A single phenylalanine is the only aromatic residue at this site on a phosphopantetheine-binding protein from Burkholderia. The rest of the largely helical surface mixes aliphatic, polar and charged side chains.

Target sequence: MNPPLEIPHVQRIDHVVASVVAAVLGRDDVGPDDDFFVLGGSSISAALVSTQLEARLGHEVPLRLLFDNPCLRIFSEKLAESMNVAAQ

Starting minibinder, 91 residues: MNPRELYEKWLKEALEKLEKDIEKYKPFLTKEDLEELEKDLKQIEKDIEEFVKITEKAKDPEEKAFLIKALRRLTFFLYWYLKEKARKAAQ

Predicted structure:
């Protein structure tokens, strides 16, 4: 027995990332192909995003990961990979 | 400790660690490289100062705790950013 997608507790990483970025930047038009800094992100908002993501995911989200991977799709992929490796 | 005191403590720790860790790069840095690092440091400190003020004004305890966590992360990111910039310039 696998529980189906739990709402509101289970989301794909890319959906959670977009939601947090949208909330922190005060935008409603955030998608996976957007660049965090082109959207108006800064080091301050990156720190807010990484802190919020860590709280929601229960997994470390280094601030440098977003700086190194500002495309949200790539950031989400790298973050998901780090969560997979940590679980292993 | 209030957010200002925490920031000052963390900044001191970050800057002491930065000074120690970039000593090995300094012989390979030009005067322009060192000036750019100092300029970046001052700009980042100025930006973090504005965040400290926001954190001080937060009244909800959960929001304030969240902002303090972000503040610490940002302060030590300053260390990482400047160390990496020095390392790359020294290559």
């Amino acid at each position: 027995m696998n529980p189906p997608l739990e709402i509101p507790h289970v989301q794909r990483i890319d959906h959670v990332v977009a939601s947090v970025v949208a909330a922190v930047l005060g935008r409603d038009d955030v998608g996976p192909d957007d660049d965090f800094f082109v959207l108006g992100g800064s080091s301050i908002s990156a720190a807010l995003v990484s802190t919020q993501l860590e709280a929601r995911l229960g997994h470390e989200v280094p601030l440098r990961l977003l700086f190194d991977n500002p495309c949200l799709r790539i950031f989400s992929e790298k973050l998901a990979e780090s969560m997979n490796v940590a679980a292993q | 400790m209030n957010p200002r005191e925490l920031y000052e403590k963390w900044l001191k720790e970050a800057l002491e660690k930065l000074e120690k860790d970039i000593e090995k790069y300094k012989p390979f840095l030009t005067k322009e490289d060192l000036e750019e690092l100092e300029k970046d440091l001052k700009q980042i400190e100025k930006d973090i100062e504005e965040f400290v003020k926001i954190t001080e004004k937060a009244k909800d305890p959960e929001e304030k705790a969240f902002l303090i966590k972000a503040l610490r992360r940002l302060t030590f990111f300053l260390y990482w950013y400047l160390k990496e910039k020095a390392r790359k310039a020294a290559q």

The binder meets the target mainly through helix 3, with help from helix 2. All structures and outcomes here come from a structural model, so they are plausible predictions that no experiment has checked. Each trial modifies the incumbent, the best design so far.

## Trial 1: Arg73Lys

Binder Arg73, on helix 3, lies against target Ser50 and Thr51, hydrogen-bonds to both, and forms a salt bridge with Glu54. Lysine far outperforms it in silico and enters the incumbent. It keeps everything but the Thr51 hydrogen bond and gains one to the backbone of target Val61. Its compact amine probably fits among these oxygens better than a broad guanidinium.

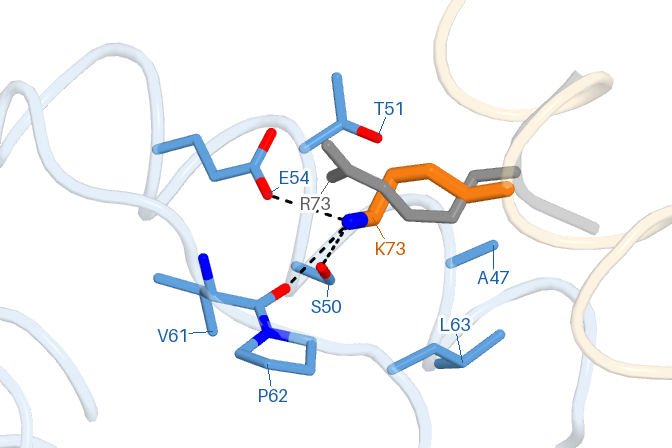
Arg73Lys, with the old side chain gray, the new one orange, and target residues including Ser50, Glu54 and Val61 blue. These views use one predicted model apiece and draw its polar contacts as dashes; some don't hold up in repeat predictions, and the text doesn't count them.

## Trial 2: Phe51Ile + Phe77Leu

Binder Phe51, on helix 2, rests on target Ile44 and Leu48, while Phe77, on helix 3, meets target Leu63, Arg64 and Phe67. Making both aliphatic is predicted to be very damaging. Ile51 loses target Leu48, and Leu77 loses Arg64. Thinner packing may be responsible, but the changes cannot be separated.

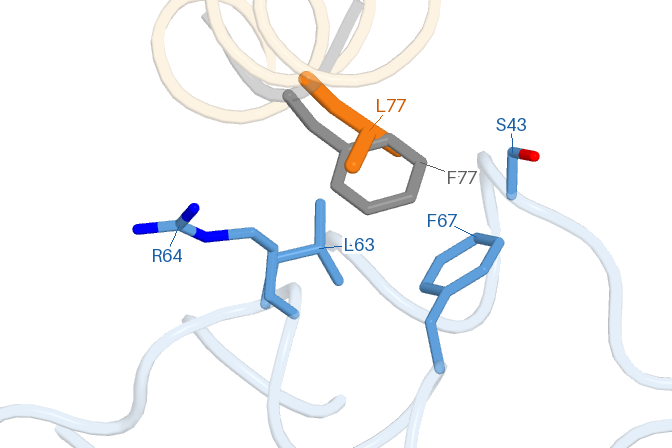
Phe77Leu beside target Leu63, Arg64 and Phe67.

## Trial 3: Lys53Glu

Binder Lys53, on helix 2, has no persistent contact with the target. Reversing its charge is predicted to be tolerated, without gain, so lysine stays. Glutamate finds no partner either, which likely explains the indifference.

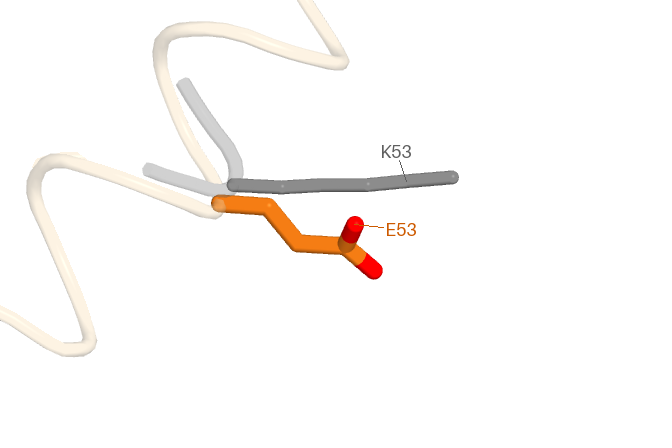
Lys53Glu, with no target residue near enough to draw.

## Trial 4: Lys73Ser

Serine replaces the binder lysine that engages target Ser50, Thr51, Glu54 and the Val61 backbone. The variant comes out far behind in the prediction. Ser73 only grazes target Ser50 and Leu63; short and uncharged, it apparently cannot sustain the polar network.

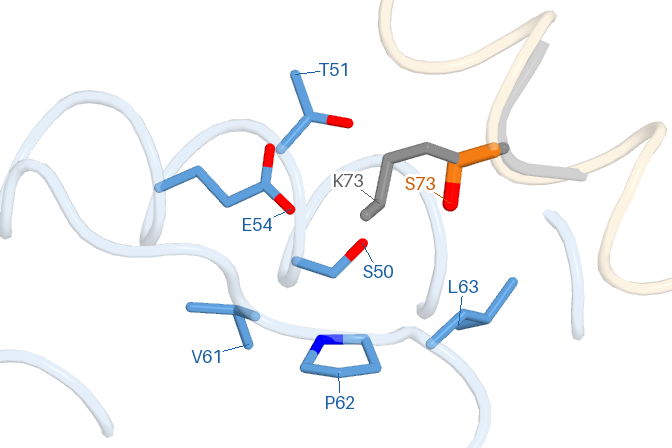
Lys73Ser with target Ser50, Glu54, Val61 and Leu63.

## Trial 5: Phe66Ile + Leu74Ile

On binder helix 3, Phe66 covers target Leu48, Thr51 and Gln52, and Leu74 covers target Ser43, Ile44 and Ala47. The pair of isoleucines is computed to be unfavorable. Ile66 merely brushes Thr51 and Gln52, and Ile74 loses Ala47, although binder Ala70 picks up target Leu48. Beta-branched side chains may suit both helix and surface less well, with either change potentially at fault.

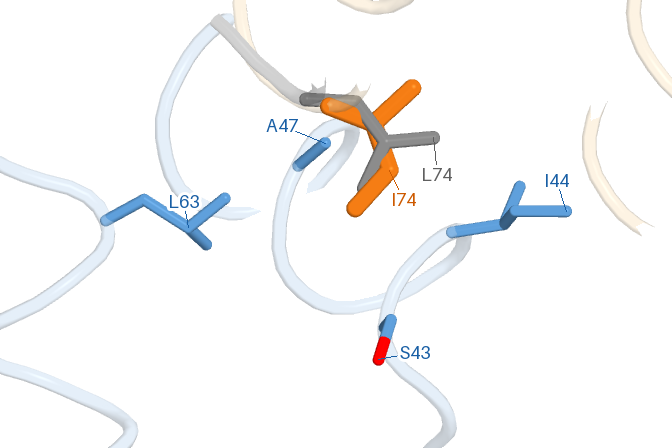
Leu74Ile against target Ser43, Ile44 and Ala47.

## Trial 6: Ala70Arg + Leu74Arg

Binder Ala70, on helix 3, sits against target Ala47, and its neighbor Leu74 touches target Ser43, Ile44 and Ala47. With arginine at both, the design underperforms badly in silico. The model cannot place it reliably, so its contacts are unknown. Long, charged side chains plausibly crowd this close, mostly nonpolar patch.

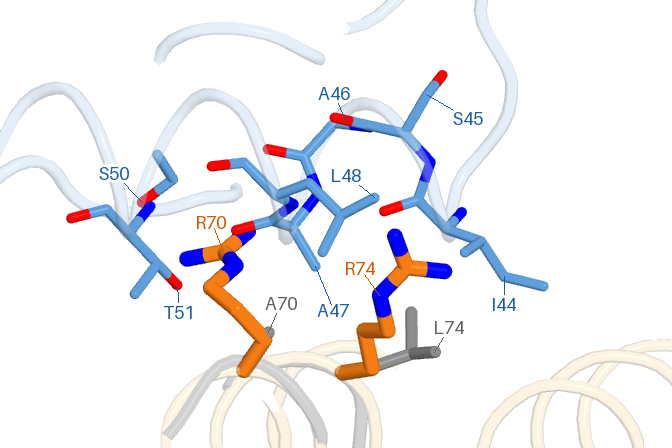
Ala70Arg + Leu74Arg laid onto the earlier pose, near target Ile44, Ala47 and Leu48.

## Trial 7: Phe66Arg

The binder ring lying across target Leu48, Thr51 and Gln52 gives way to arginine. This is computed to be strongly unfavorable. Arg66 loses Leu48 and only skims the others, suggesting that a flexible, charged chain is a poor substitute for a broad hydrophobic face.

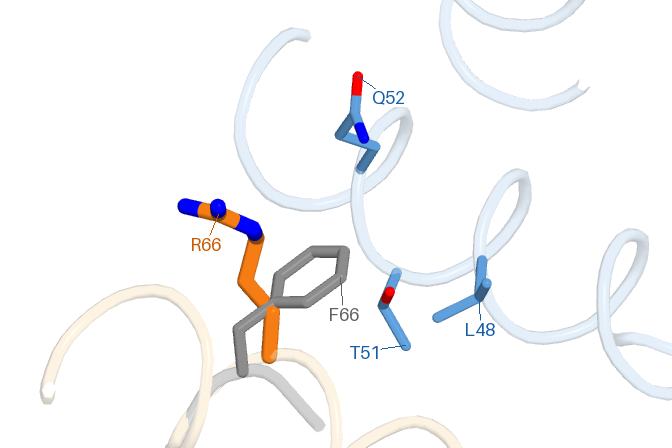
Phe66Arg facing target Leu48, Thr51 and Gln52.

## Trial 8: Phe51Leu

Binder Phe51, in contact with target Ile44 and Leu48, becomes leucine. The variant comes out ahead in the prediction and is the new incumbent. Leu51 hardly reaches Ile44, and binder Leu74 loses target Ala47. However, on helix 2, binder Asp47 now hydrogen-bonds to target Ser43, and binder Glu50 settles against Ile44. The smaller residue may let that helix seat itself better.

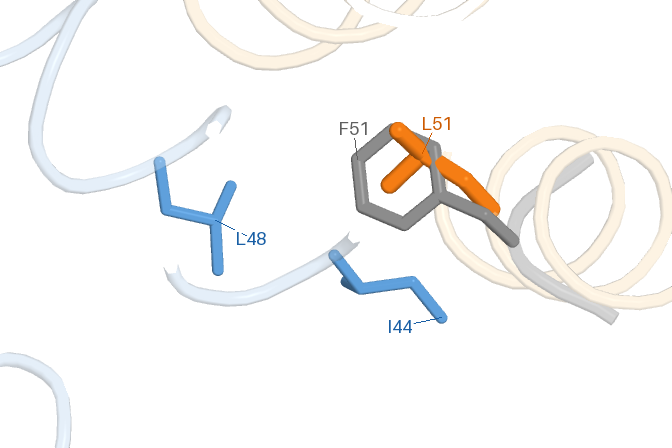
Phe51Leu near target Ile44 and Leu48.

## Trial 9: Glu50Lys + Lys73Thr

Binder Glu50 leans on target Ile44, while Lys73 bonds to target Ser50, Glu54 and the Val61 backbone. Changing both is predicted to be severely damaging. Lys50 still meets Ile44, and binder Leu74 regains target Ala47, but Thr73 touches only target Leu63. The lost polar network is the likelier cause, given the earlier serine result.

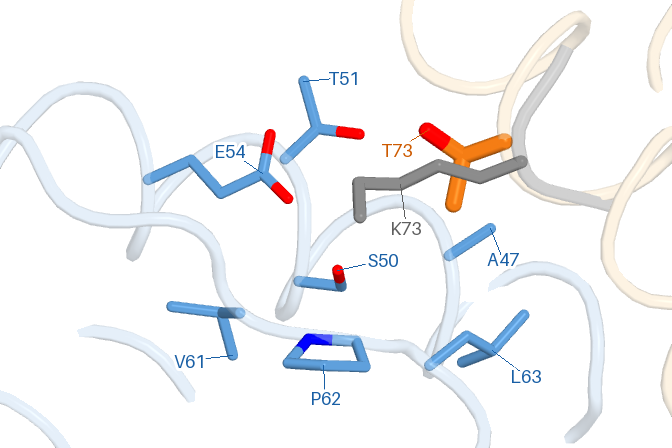
Lys73Thr with target Ser50, Glu54, Val61 and Leu63.

## Trial 10: Phe77Met

Methionine takes the place of binder Phe77, which rests against target Leu63, Arg64 and Phe67. The designs come out level in the prediction, and phenylalanine is retained. Met77 reaches the same partners, so a long hydrophobic chain seems able to stand in for the ring.

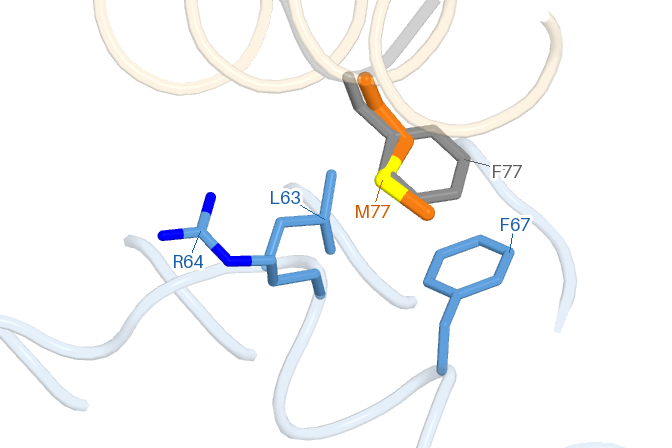
Phe77Met against target Leu63, Arg64 and Phe67.

## Trial 11: Phe66Trp + Phe77Val

Binder Phe66, over target Leu48, Thr51 and Gln52, grows, while Phe77, over target Leu63, Arg64 and Phe67, shrinks. In silico, the combination greatly underperforms the incumbent. Both positions keep their partners, and binder Trp80 adds target Phe67, so the contacts do not explain the loss. Tryptophan could be too bulky, valine too short, or both.

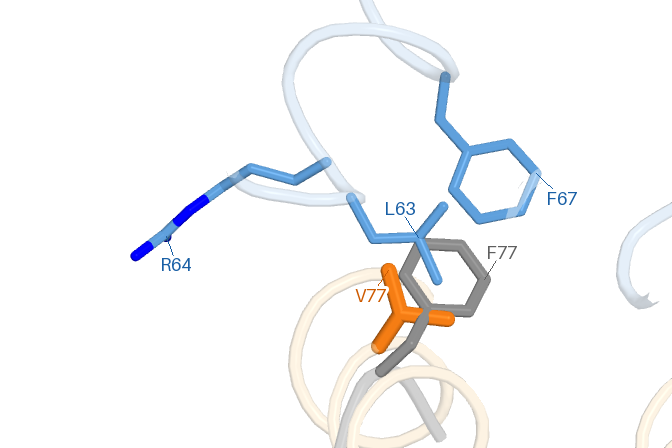
Phe77Val beside target Leu63, Arg64 and Phe67.

## Trial 12: Glu45Ile + Ile48Leu

Binder Glu45 and Ile48 lie on helix 2, neither in lasting contact with the target. Together the changes are predicted to be advantageous, and both pass into the incumbent. The new residues also stay off the interface, leaving the gain unexplained by contacts. Better packing within the binder is one possibility, and neither change can be credited alone.

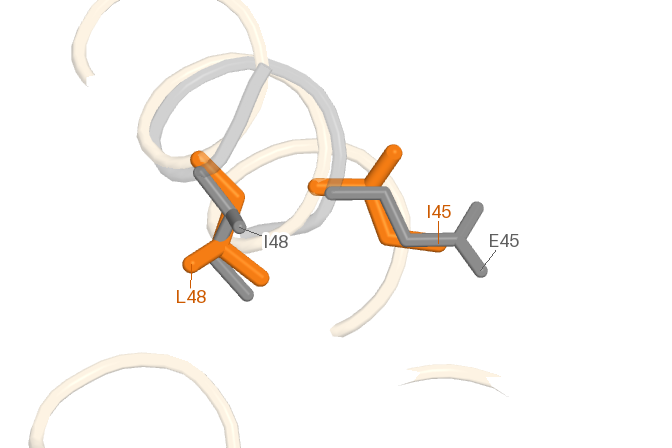
Glu45Ile + Ile48Leu, with no target residue within drawing range.

## Trial 13: Asp21Glu + Leu67Tyr

Binder Asp21, on helix 1, has no regular target partner, and Leu67, on helix 3, just grazes target Leu48. The pair is computed to be neutral and is not kept. Glu21 remains unengaged, while Tyr67 lies more fully on Leu48. Extra contact there appears to bring no net benefit.

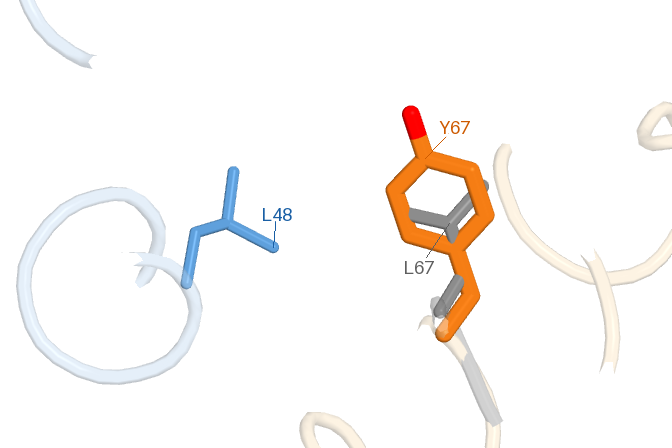
Leu67Tyr next to target Leu48.

## Trial 14: Leu74Pro + Phe77Leu

Binder Leu74 now touches target Ser43 and Ile44, and Phe77 touches target Leu63, Arg64 and Phe67. Replacing them leaves the design far behind in the prediction. No dependable binding arrangement emerges. Proline lacks a backbone amide hydrogen and probably distorts helix 3, though Leu77 may also contribute.

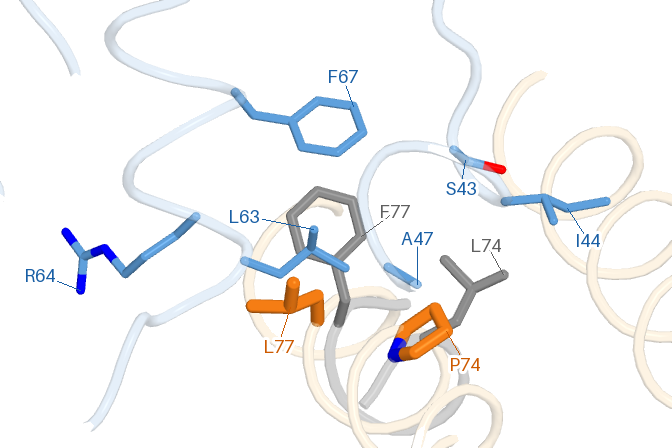
Leu74Pro + Phe77Leu laid onto the earlier pose, with target Ile44, Leu63 and Phe67.

## Trial 15: Ala70Asn

Binder Ala70, whose methyl group meets target Ala47, becomes asparagine. This one change is predicted to be highly damaging, and the binder's placement becomes uncertain. The helices likely approach too closely here for a larger, polar residue, which would also fit the arginine variant.

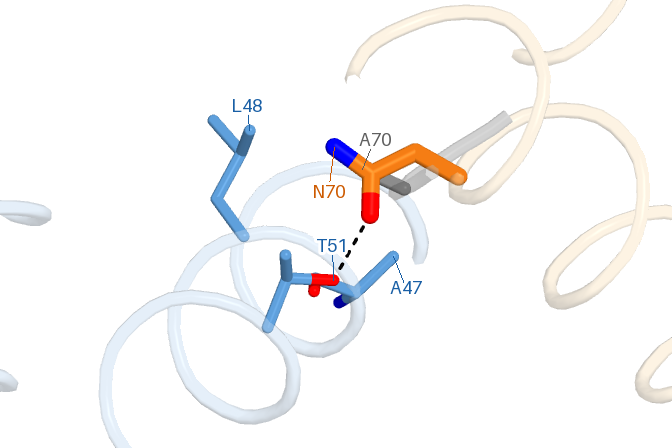
Ala70Asn opposite target Ala47, Leu48 and Thr51.

## Trial 16: Asp47Trp

Binder Asp47 hydrogen-bonds to target Ser43 and lies against Ile44. Tryptophan here is computed to be very unfavorable. The resulting complex is too uncertain to read contacts from, but the change removes a hydrogen-bond acceptor and adds considerable bulk, either of which could unseat helix 2.

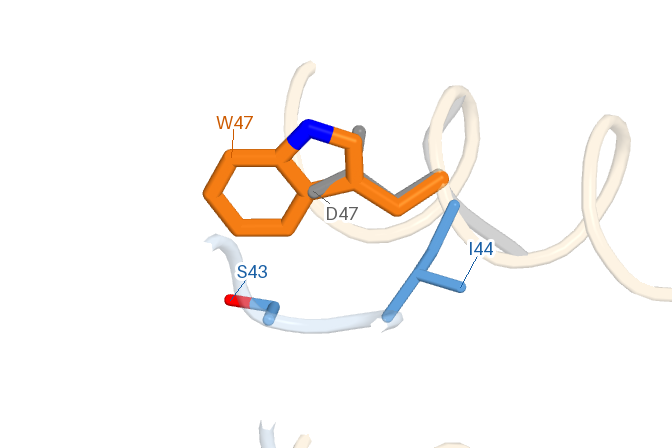
Asp47Trp near target Ser43 and Ile44.

## Trial 17: Leu74Trp + Trp80Lys

Binder Leu74 adjoins target Ser43 and Ile44, and Trp80, farther along helix 3, lies on target Arg64. The double change underperforms by a wide margin in silico, with no trustworthy docking geometry. Trp74 may overfill its space, and Lys80 would put a positive charge beside the arginine; their separate effects are unknown.

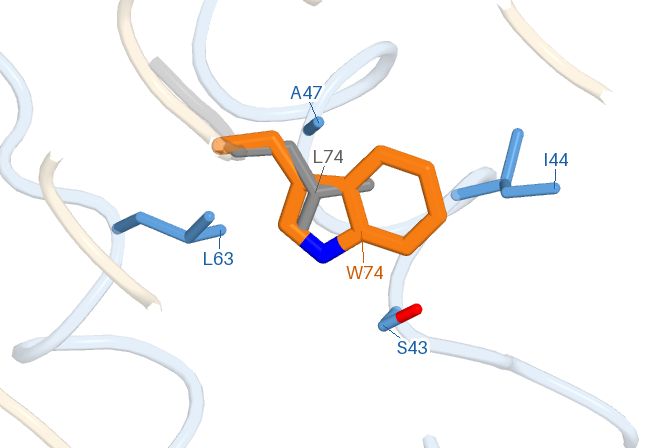
Leu74Trp laid onto the earlier pose, by target Ser43, Ile44 and Ala47.

## Trial 18: Phe77Met

This change returns on the incumbent that now carries Glu45Ile + Ile48Leu, where binder Phe77 still meets target Leu63, Arg64 and Phe67. Methionine is again predicted to be tolerated, and is not adopted. It preserves those contacts, presumably through its length and flexibility, while binder Lys73 slips off target Thr51 at no evident cost.

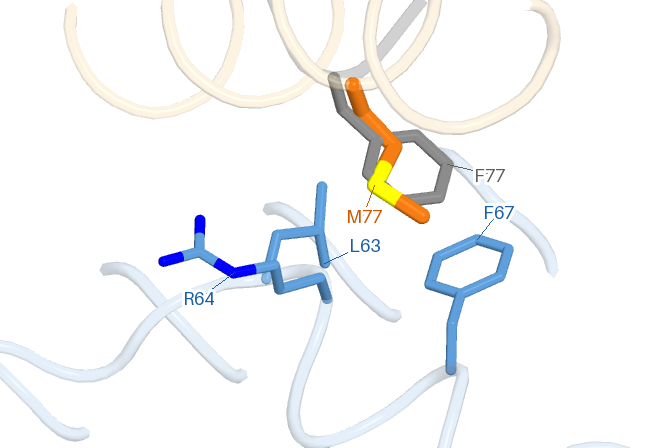
Phe77Met among target Leu63, Arg64 and Phe67.

## Trial 19: Lys53Glu

Binder Lys53, still without a stable target partner, has its charge reversed in the current background. The prediction is essentially unchanged, and the incumbent stands. Glu53 is likewise unengaged, so the sign of this charge seems to matter little.

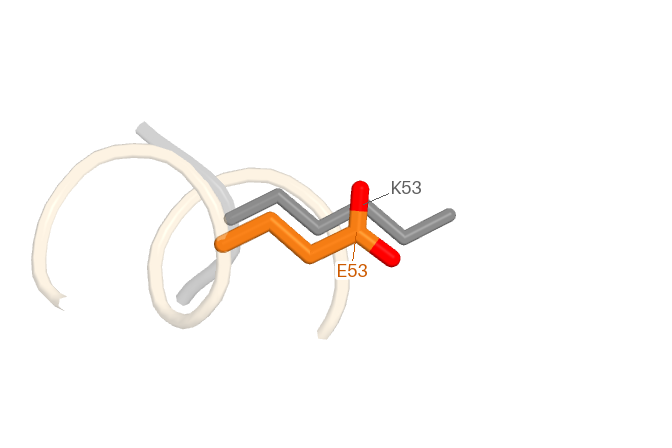
Lys53Glu, with no target residue close enough to show.

## The best design and what the target wants

The best design carries Glu45Ile + Ile48Leu + Phe51Leu + Arg73Lys. It far outperforms the starting design in silico, and its interface is modelled with confidence.

Final sequence: MNPRELYEKWLKEALEKLEKDIEKYKPFLTKEDLEELEKDLKQIIKDLEELVKITEKAKDPEEKAFLIKALRKLTFFLYWYLKEKARKAAQ

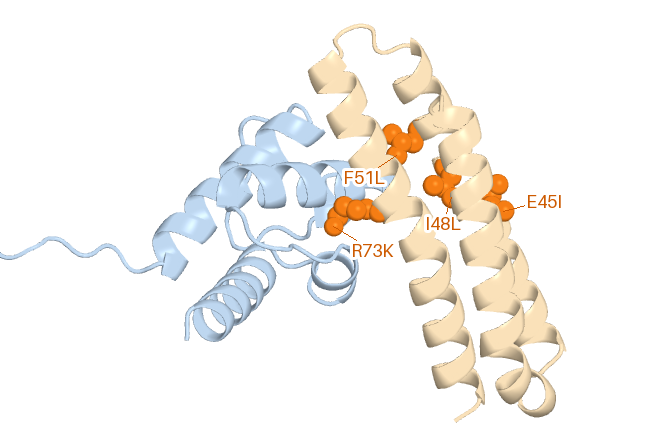
The final complex, with the target pale blue, the binder pale orange, and side chains that differ from the start as orange spheres.

The predictions favor a binder helix that combines a polar anchor with closely fitted hydrophobic residues. Lysine is the preferred anchor at position 73, reaching target Ser50, Glu54 and the Val61 backbone. Around it, they favor phenylalanine at 66 over target Leu48, Thr51 and Gln52, a small alanine at 70 opposite target Ala47, and phenylalanine or methionine at 77 against target Leu63, Arg64 and Phe67. Binder Leu74 and Trp80 complete this face, though they are tested only in combined changes.

On helix 2, the predictions favor aspartate at 47 to bond with target Ser43, leucine over phenylalanine at 51, and the Ile45 and Leu48 pair off the interface. They argue against short side chains at 73, arginine at 66, and added bulk at 47 or 70. On the weaker evidence of paired changes, proline, arginine and tryptophan at 74 are also best avoided.